# An antibody Fv against a cupin domain from Colwelliaceae

The surface covered by this antibody joined the two ends of the target sequence, taken from a cupin domain-containing protein of Colwelliaceae. Strands and a loop near the N-terminus lay beside a C-terminal loop, presenting a mixture of basic side chains, hydrophobic groups and exposed backbone.

Target sequence: MSAIRLAPGASIADHIRYEEEVVFVHQGTLIMTVDGQQVELTKGDNFSTPINAVRSFSNHGEQDAMAYITRRTNSPKKPSFI

Starting Fv: VH: EVQLVESGGGLVQPGGSLRLSCAASEFTVGFYRMSWVRQAPGKGLEWVSVIRPNGNTIYADSVKGRFTISRDNSKNTLYLQMNSLRAEDTGVYYCARELHTSFRYWGQGTLVTVSS VL: DIQMTQSPSSLSASVGDRVTITCQASQDIEDFLNWYQQKPGKAPKLLIFDTDPPRTGVPSRFSASGSGTDFTFTISSLQPEDIATYYCHQGWITPPTFGQGTRLEIK

Folding the sequences together gives this model.
């Protein structure tokens, strides 16, 4: 399990993962773009991203966006960045 | 082999402007994430700005509103327009081509000195 | 911004010594941690990206490990040509940030 904390205006660039990921937001508003579609996640929301989807994360709000990410492996493959 | 050559550095007074160029060879600048990274004399490295293949640009807070990254694909050249320069902008400016989350290829750097 | 803290800031060691430099991120960056070598008057050179085995053309004595917030860079047997400043760098979350550097000298 890993965690992300995006300050206002911070982002993670488009990349592809080779494991299913579940994102759970516990603070702020996290914008995910998944295969070109934007999904807004707020406190208590979770979202599962499929294998091979192109995803990115951003925070357009005024407070930190904080989430946990889980994967079905302890040895995830390196993502491919686009 | 991939090469990046910076130019346009020099001495400028505070509040002045300068435009840096980075000529690229062996690849097309518009196909890669291209960044400027600077280093004050005797100090560490500081990322300045990136332009992505889709044209999206991002800036460090310290330069936001004063610096503009751009490219000209017909000249295969990356630019950094620096306005309202401050003494703390003094340093060597490198252009870099990104690989994954890293800076794989670097130019030799061009020195910018902001001094009255 | 994610603060990257290297230790030590400077280091003197003898040829043949094992050298270890650490880098700590102020928050989880997974394994997206990169290492650069910079010799005086030269641009930085990427040695290791995403905490992976050294790049082709990088001597096998250089290695890195870690994930999350704590990372280690190791030179297994220091050579005279390894005199440089070493930087860690995260490129996972904008803005990309560097450690303050570790200056390595030969005794």
């Amino acid at each position: 399990m890993s965690a992300i904390r995006l300050a206002p205006g911070a982002s993670i660039a488009d990349h592809i993962r080779y494991e299913e990921e579940v994102v759970f937001v516990h603070q702020g508003t996290l914008i995910m773009t998944v295969d070109g579609q934007q999904v807004e996640l707020t406190k208590g929301d979770n979202f599962s991203t499929p294998i091979n989807a192109v995803r990115s994360f951003s925070n357009h709000g005024e407070q930190d966006a904080m989430a946990y990410i889980t994967r079905r492996t302890n040895s995830p493959k390196k993502p491919s960045f686009i | 082999e991939v090469q990046l050559v910076e130019s346009g550095g020099g001495l400028v007074q505070p509040g002045g402007s300068l435009r840096l160029s980075c000529a690229a060879s062996e690849f097309t600048v518009g196909f890669y994430r291209m960044s400027w990274v600077r280093q004050a004399p005797g100090k560490g490295l500081e990322w300045v700005s990136v332009i992505r293949p889709n044209g999206n640009t991002i800036y460090a807070d310290s330069v936001k509103g004063r610096f503009t990254i751009s490219r000209d694909n017909s000249k295969n050249t990356l630019y950094l327009q620096m306005n309202s320069l401050r003494a703390e902008d003094t340093g060597v400016y490198y252009c870099a081509r990104e690989l994954h989350t890293s800076f794989r290829y670097w130019g030799q750097g061009t020195l910018v000195t902001v001094s009255s | 911004d994610i603060q990257m803290t290297q230790s030590p800031s400077s280091l003197s060691a003898s040829v043949g010594d094992r050298v270890t430099i650490t880098c700590q991120a102020s928050q989880d960056i997974e394994d997206f941690l990169n290492w650069y070598q910079q010799k005086p008057g030269k641009a930085p050179k990427l040695l290791i990206f995403d905490t992976d085995p050294p790049r082709t053309g990088v001597p096998s004595r250089f290695s890195a490990s870690g994930s999350g917030t704590d990372f280690t860079f190791t030179i297994s047997s220091l050579q005279p040509e390894d005199i440089a400043t070493y930087y860690c760098h995260q490129g996972w979350i904008t803005p990309p940030t560097f450690g303050q550097g570790t200056r390595l000298e030969i005794k």

Residues are numbered sequentially along each chain, not by an antibody numbering scheme. All structures and effects on binding described here were computed, and none was measured. Each mutant was made from, and compared with, the reference, meaning the best design up to that point.

## The strand and loop around target S11

Heavy-chain I58Y + light-chain D52T + light-chain T94E was predicted to be harmful. In the starting design, heavy-chain I58 had grazed target S11, light-chain D52 had formed a salt bridge with target K78, and light-chain T94 had hydrogen-bonded to S11 through both backbone and side chain. The mutant could not be placed reliably on the target, and no single mutation could be blamed.

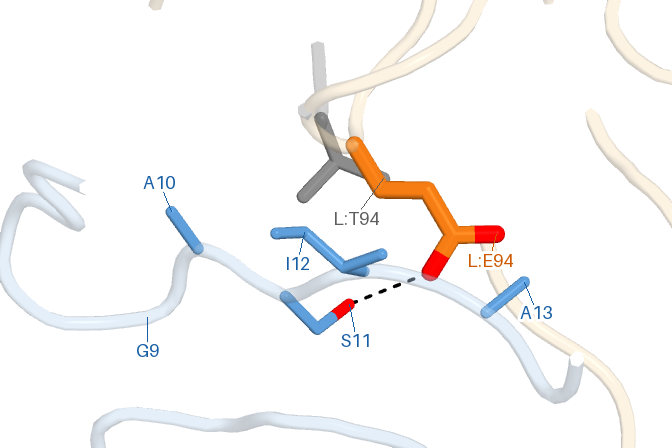
Light-chain T94E beside target G9 to A13, with the old side chain gray, the new one orange and target residues blue. Throughout, dashed lines are the polar contacts of just the one model drawn; some don't hold up in repeat predictions, and the text doesn't count them.

The prediction for heavy-chain I58V + light-chain I93T + light-chain T94S was very harmful. Light-chain I93 had rested against target L6 and I12, a hydrophobic patch less suited to threonine, while the other two mutations each removed a carbon near target S11. These modest changes may have added up, but the binding mode was too uncertain to tell.

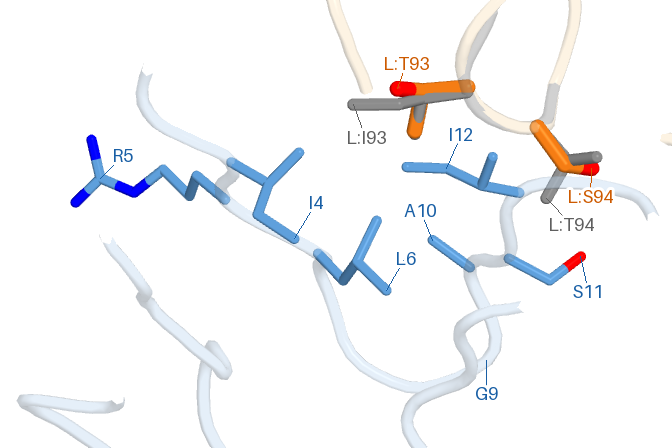
Light-chain I93T + T94S near target L6, S11 and I12, with the mutant laid onto the earlier design's pose.

Heavy-chain R52Y was predicted to be helpful and became the reference. The CDR-H2 arginine had only brushed target A13, whereas tyrosine settled against it. An alanine methyl group offers nothing to a positive charge, so a neutral neighbor plausibly suited it better.

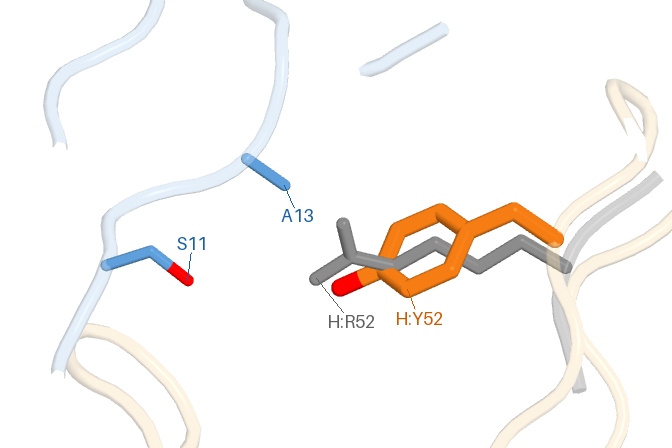
Heavy-chain R52Y with target S11 and A13.

## The charged and aromatic patches

Shortening an acid in CDR-L1, through light-chain E30D, was predicted to be harmful. Glutamate had formed salt bridges with target R17 and R71 and had lain against target S2, hydrogen-bonding to it. Aspartate kept only the bridge to R17. With the charge unchanged, the likely problem was reach.

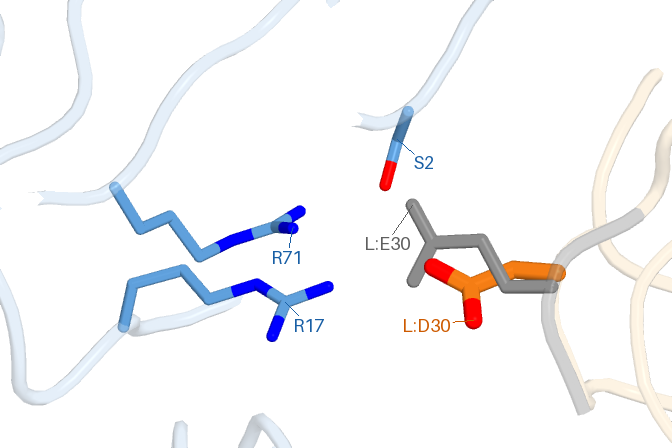
Light-chain E30D with target S2, R17 and R71.

Light-chain E30V + D50T + W92K was expected to be very harmful and yielded no dependable model of the complex. Valine removed the charge that had paired with target R17 and R71, and threonine replaced an acid beside target K78. Lysine put a positive charge where tryptophan had covered target I12, H15 and F81. Any of these could have contributed.

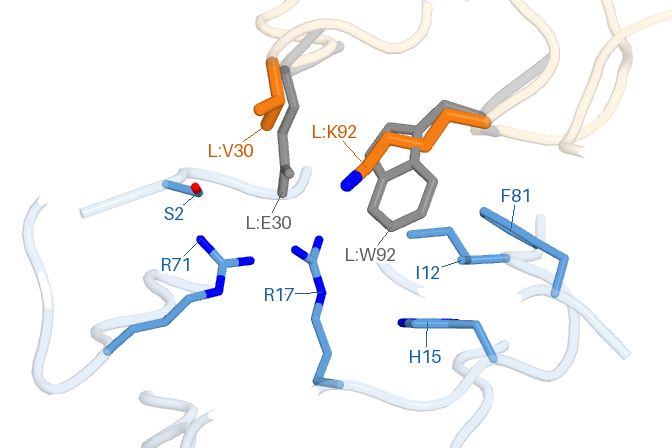
Light-chain W92K and E30V near target S2, I12, H15, R17, R71 and F81, with the mutant laid onto the earlier design's pose.

Heavy-chain R33P + light-chain W92Y + light-chain T94E was also predicted to be very harmful, and its placement was uncertain. Heavy-chain R33 had lightly touched target A13, F81 and I82 in the reference. The mutant exchanged it for a rigid proline, shrank the ring over target I12, H15 and F81, and altered the partner of target S11. Whether tyrosine alone could replace the tryptophan remained unknown.

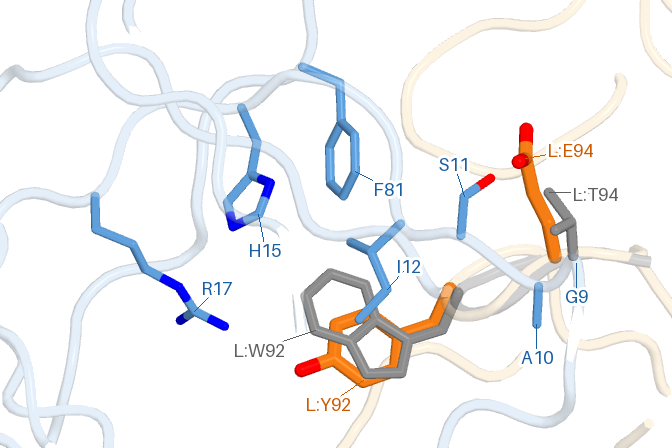
Light-chain W92Y + T94E near target S11, I12, H15 and F81, with the mutant laid onto the earlier design's pose.

Heavy-chain Y52A was predicted to be harmless, with no gain either, so tyrosine stayed. Alanine lost the contact with target A13, and the hydrogen bond from light-chain E30 to target S2 also disappeared. That the ring could be spared suggested that the earlier gain owed more to removing arginine than to adding tyrosine.

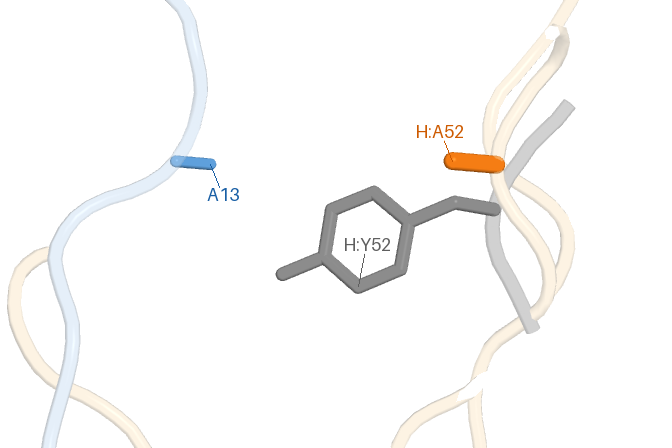
Heavy-chain Y52A with target A13.

A single added hydroxyl, in light-chain F32Y, was computed to be very harmful. Phenylalanine had nestled against target P79 and F81, and the tyrosine mutant had no convincing bound arrangement. The hydroxyl may have lacked room or a hydrogen-bonding partner in this nonpolar spot.

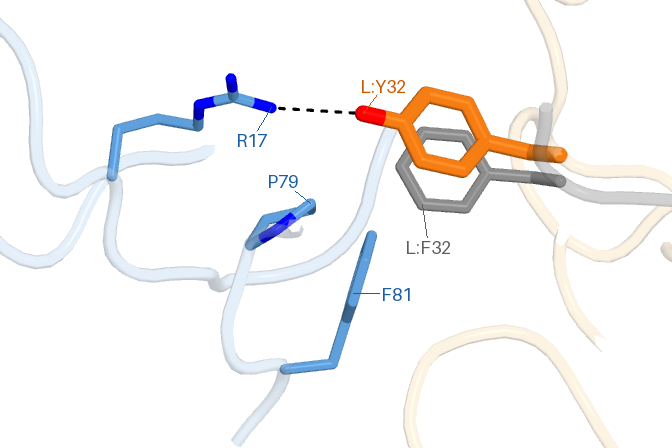
Light-chain F32Y with target R17, P79 and F81.

For light-chain D50Q, the predicted effect was harmful. Both residues hydrogen-bonded to target K78 through their backbone, so the contacts did not explain the difference. Loss of a negative charge near the lysine was one possible cause.

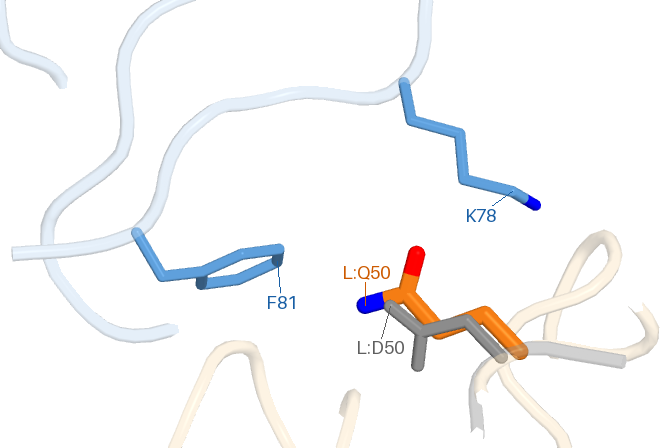
Light-chain D50Q with target K78 and F81.

## The heavy chain at the target's C-terminal loop

Heavy-chain R33Q was predicted to be harmful. Arginine had skimmed target A13, F81 and I82, while the shorter glutamine reached only I82. Elsewhere, heavy-chain Y52 lost its contact with A13 and light-chain E30 its hydrogen bond to target S2. The arginine may therefore have helped seat the whole Fv despite its light touch.

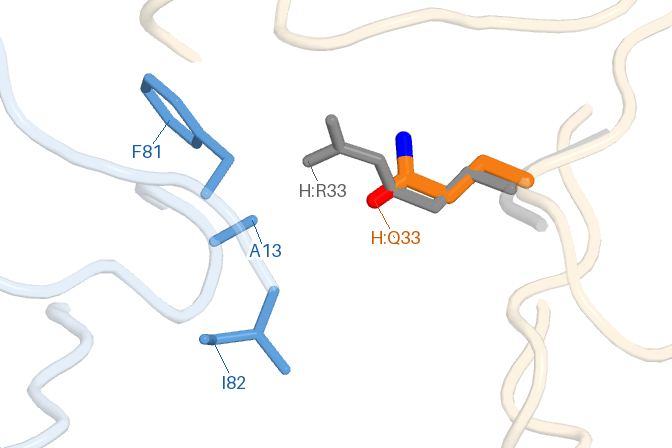
Heavy-chain R33Q with target A13, F81 and I82.

The combination heavy-chain Y52G + heavy-chain H100L + light-chain D28N had a harmful predicted effect. It removed the ring against target A13, replaced a histidine at the edge of target F81, and neutralized an acid in loose contact with target S2 and A3. No trustworthy complex emerged, and the contributions could not be separated.

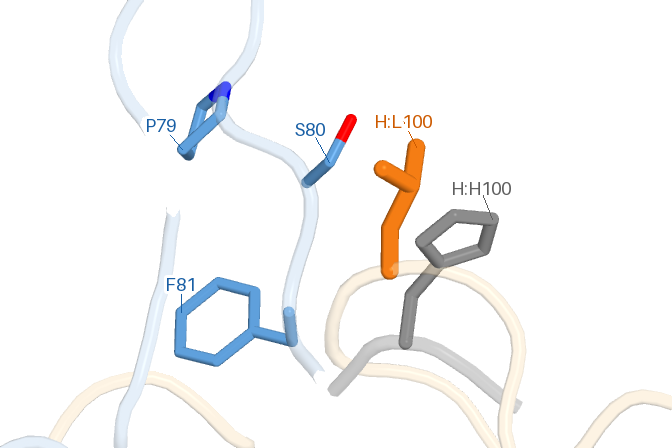
Heavy-chain H100L with target P79, S80 and F81.

An aromatic ring in CDR-H1, introduced by heavy-chain R33F, was predicted to be very harmful and left the binding mode unresolved. Target A13, F81 and I82 might have seemed good neighbors for phenylalanine. However, arginine had hydrogen-bonded to the backbone of I82 in the starting design, and the site probably favored a long, flexible, charged donor.

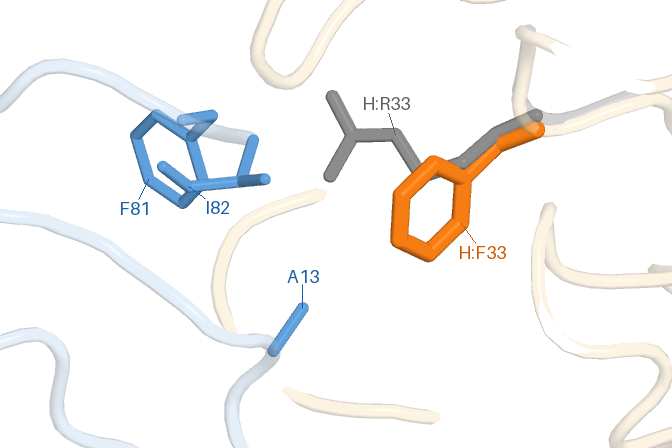
Heavy-chain R33F near target A13, F81 and I82, with the mutant laid onto the earlier design's pose.

## The light-chain loops CDR-L3 and CDR-L2

Light-chain T94Q was predicted to be very harmful. Threonine had held target S11 through backbone pairing and short-range side-chain hydrogen bonding, and the glutamine mutant could not be positioned with confidence. Glutamine can also form hydrogen bonds, but its polar group probably lay too far from the main chain.

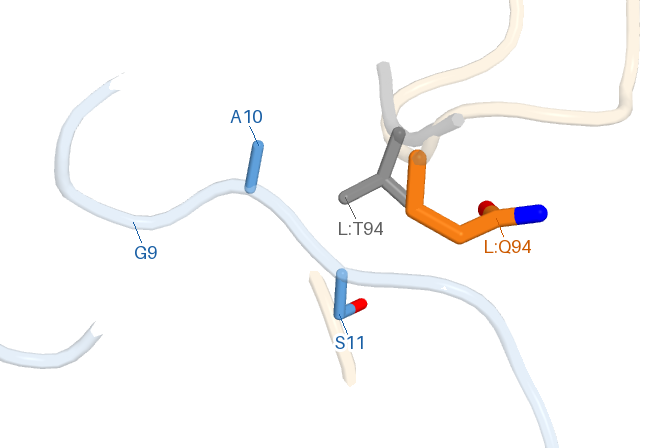
Light-chain T94Q with target G9, A10 and S11.

The shorter acid of light-chain T94D was likewise expected to be very harmful, again without a reliable complex. Aspartate is close to threonine in size but normally cannot donate a side-chain hydrogen bond. Compactness alone evidently did not satisfy target S11.

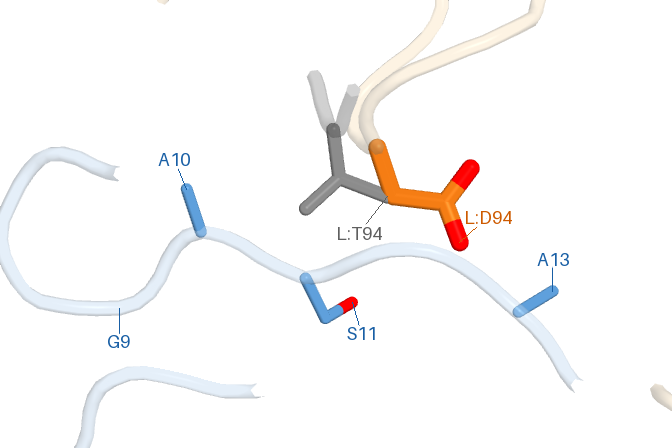
Light-chain T94D with target G9, A10, S11 and A13.

Light-chain R55F was predicted to be helpful and was carried forward with heavy-chain R52Y in the new reference. Neither residue at this CDR-L2 position made lasting contact with the target, so the contacts offered no explanation. An effect on loop shape, or less positive charge near a basic surface, was conceivable.

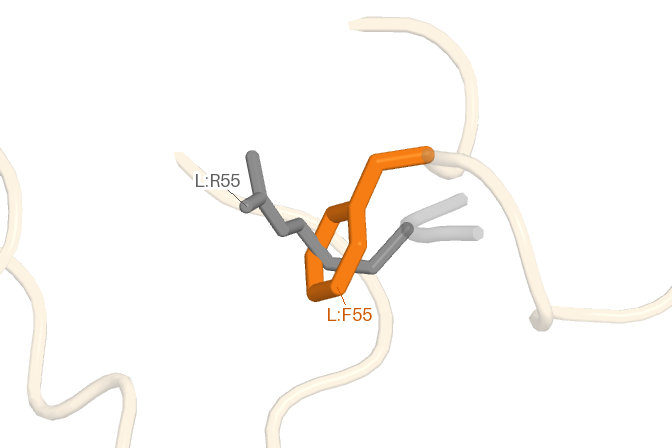
Light-chain R55F, with no target residue close enough to be drawn.

On its own, light-chain T94E was computed to be very harmful. Glutamate preserved the backbone pairing with target S11 and still hydrogen-bonded to that residue, but it lost threonine's additional bond to the S11 backbone. This pointed to the closely held hydroxyl as a feature that glutamine, aspartate and glutamate all failed to supply.

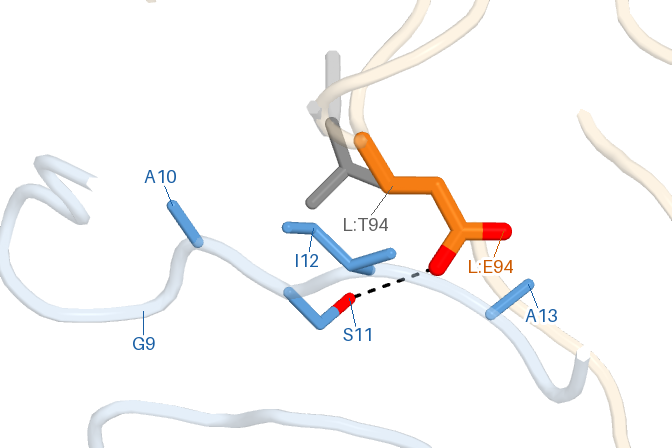
Light-chain T94E with target G9, A10, S11, I12 and A13.

With light-chain T94P the prediction was again very harmful, and no credible bound arrangement was found. Proline lacks both a hydroxyl and a backbone NH, and it constrains the loop, so it probably disrupted the hydrogen bonding to target S11.

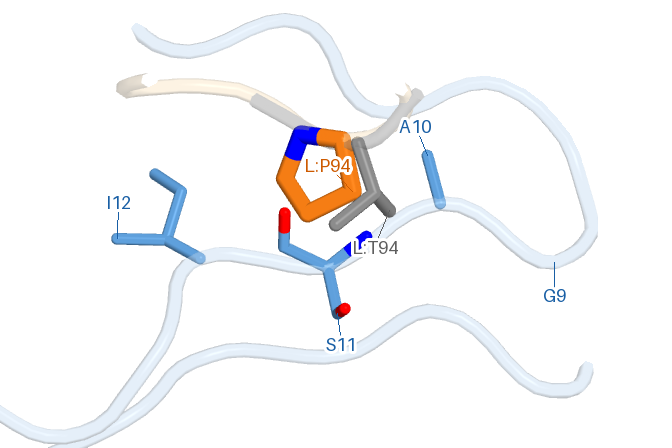
Light-chain T94P near target G9 to I12, with the mutant laid onto the earlier design's pose.

## The heavy-chain loops CDR-H2 and CDR-H3

Heavy-chain P53I + N54R + H100D was predicted to be very helpful and became the reference. Neither heavy-chain P53 nor N54 had engaged the target consistently. Now isoleucine lay against target I82, and arginine formed a salt bridge with target D14. Heavy-chain D100 kept the contact with target F81 that histidine had made in the preceding reference and added a hydrogen bond to its backbone. Each new side chain complemented its partner, but none was tested alone, so the gain belonged to the set.

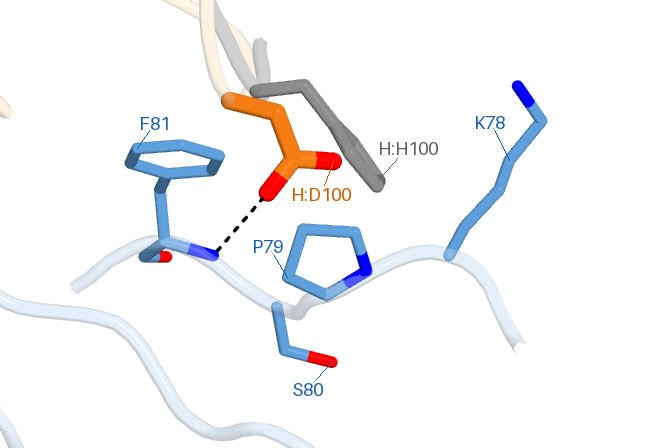
Heavy-chain H100D with target K78, P79, S80 and F81.

## The interface as a whole

The best design carried heavy-chain R52Y + P53I + N54R + H100D and light-chain R55F. Its interface was modelled with confidence, and its predicted binding was far better than that of the starting Fv.

Final Fv: VH: EVQLVESGGGLVQPGGSLRLSCAASEFTVGFYRMSWVRQAPGKGLEWVSVIYIRGNTIYADSVKGRFTISRDNSKNTLYLQMNSLRAEDTGVYYCARELDTSFRYWGQGTLVTVSS VL: DIQMTQSPSSLSASVGDRVTITCQASQDIEDFLNWYQQKPGKAPKLLIFDTDPPFTGVPSRFSASGSGTDFTFTISSLQPEDIATYYCHQGWITPPTFGQGTRLEIK

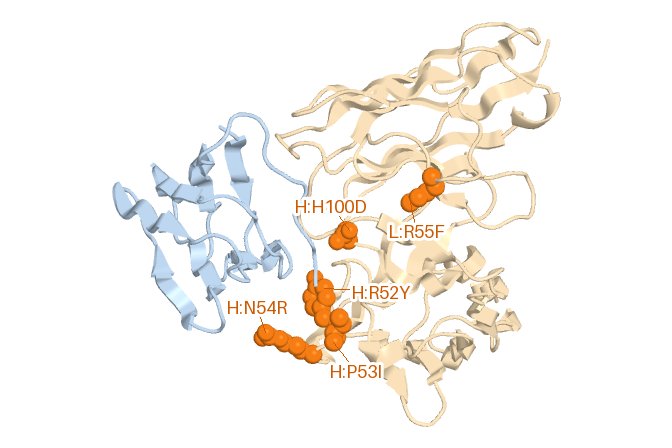
The final complex, with the target pale blue, the binder pale orange and side chains that differ from the start shown as orange spheres.

In the light chain, the predictions favored T94 with its hydroxyl at target S11, F32 without a hydroxyl against target P79 and F81, and E30 long enough to reach both target R17 and R71. Aspartate was preferred to glutamine at light-chain position 50, near target K78. Light-chain W92 and I93 supplied hydrophobic cover over target L6, I12, H15 and F81, and light-chain D52 paired with K78, although these three were changed only in combinations. Light-chain F55 was favored over arginine without touching the target.

In the heavy chain, the predictions favored R33 beside target I82 and a neutral residue, tyrosine or alanine, at position 52 near target A13. As a group, they also favored a hydrophobic residue at position 53 for target I82, a positive one at 54 for target D14, and a hydrogen-bond acceptor at 100 for the backbone of target F81. They argued against replacing light-chain T94 or heavy-chain R33, shortening light-chain E30, or adding a hydroxyl to light-chain F32.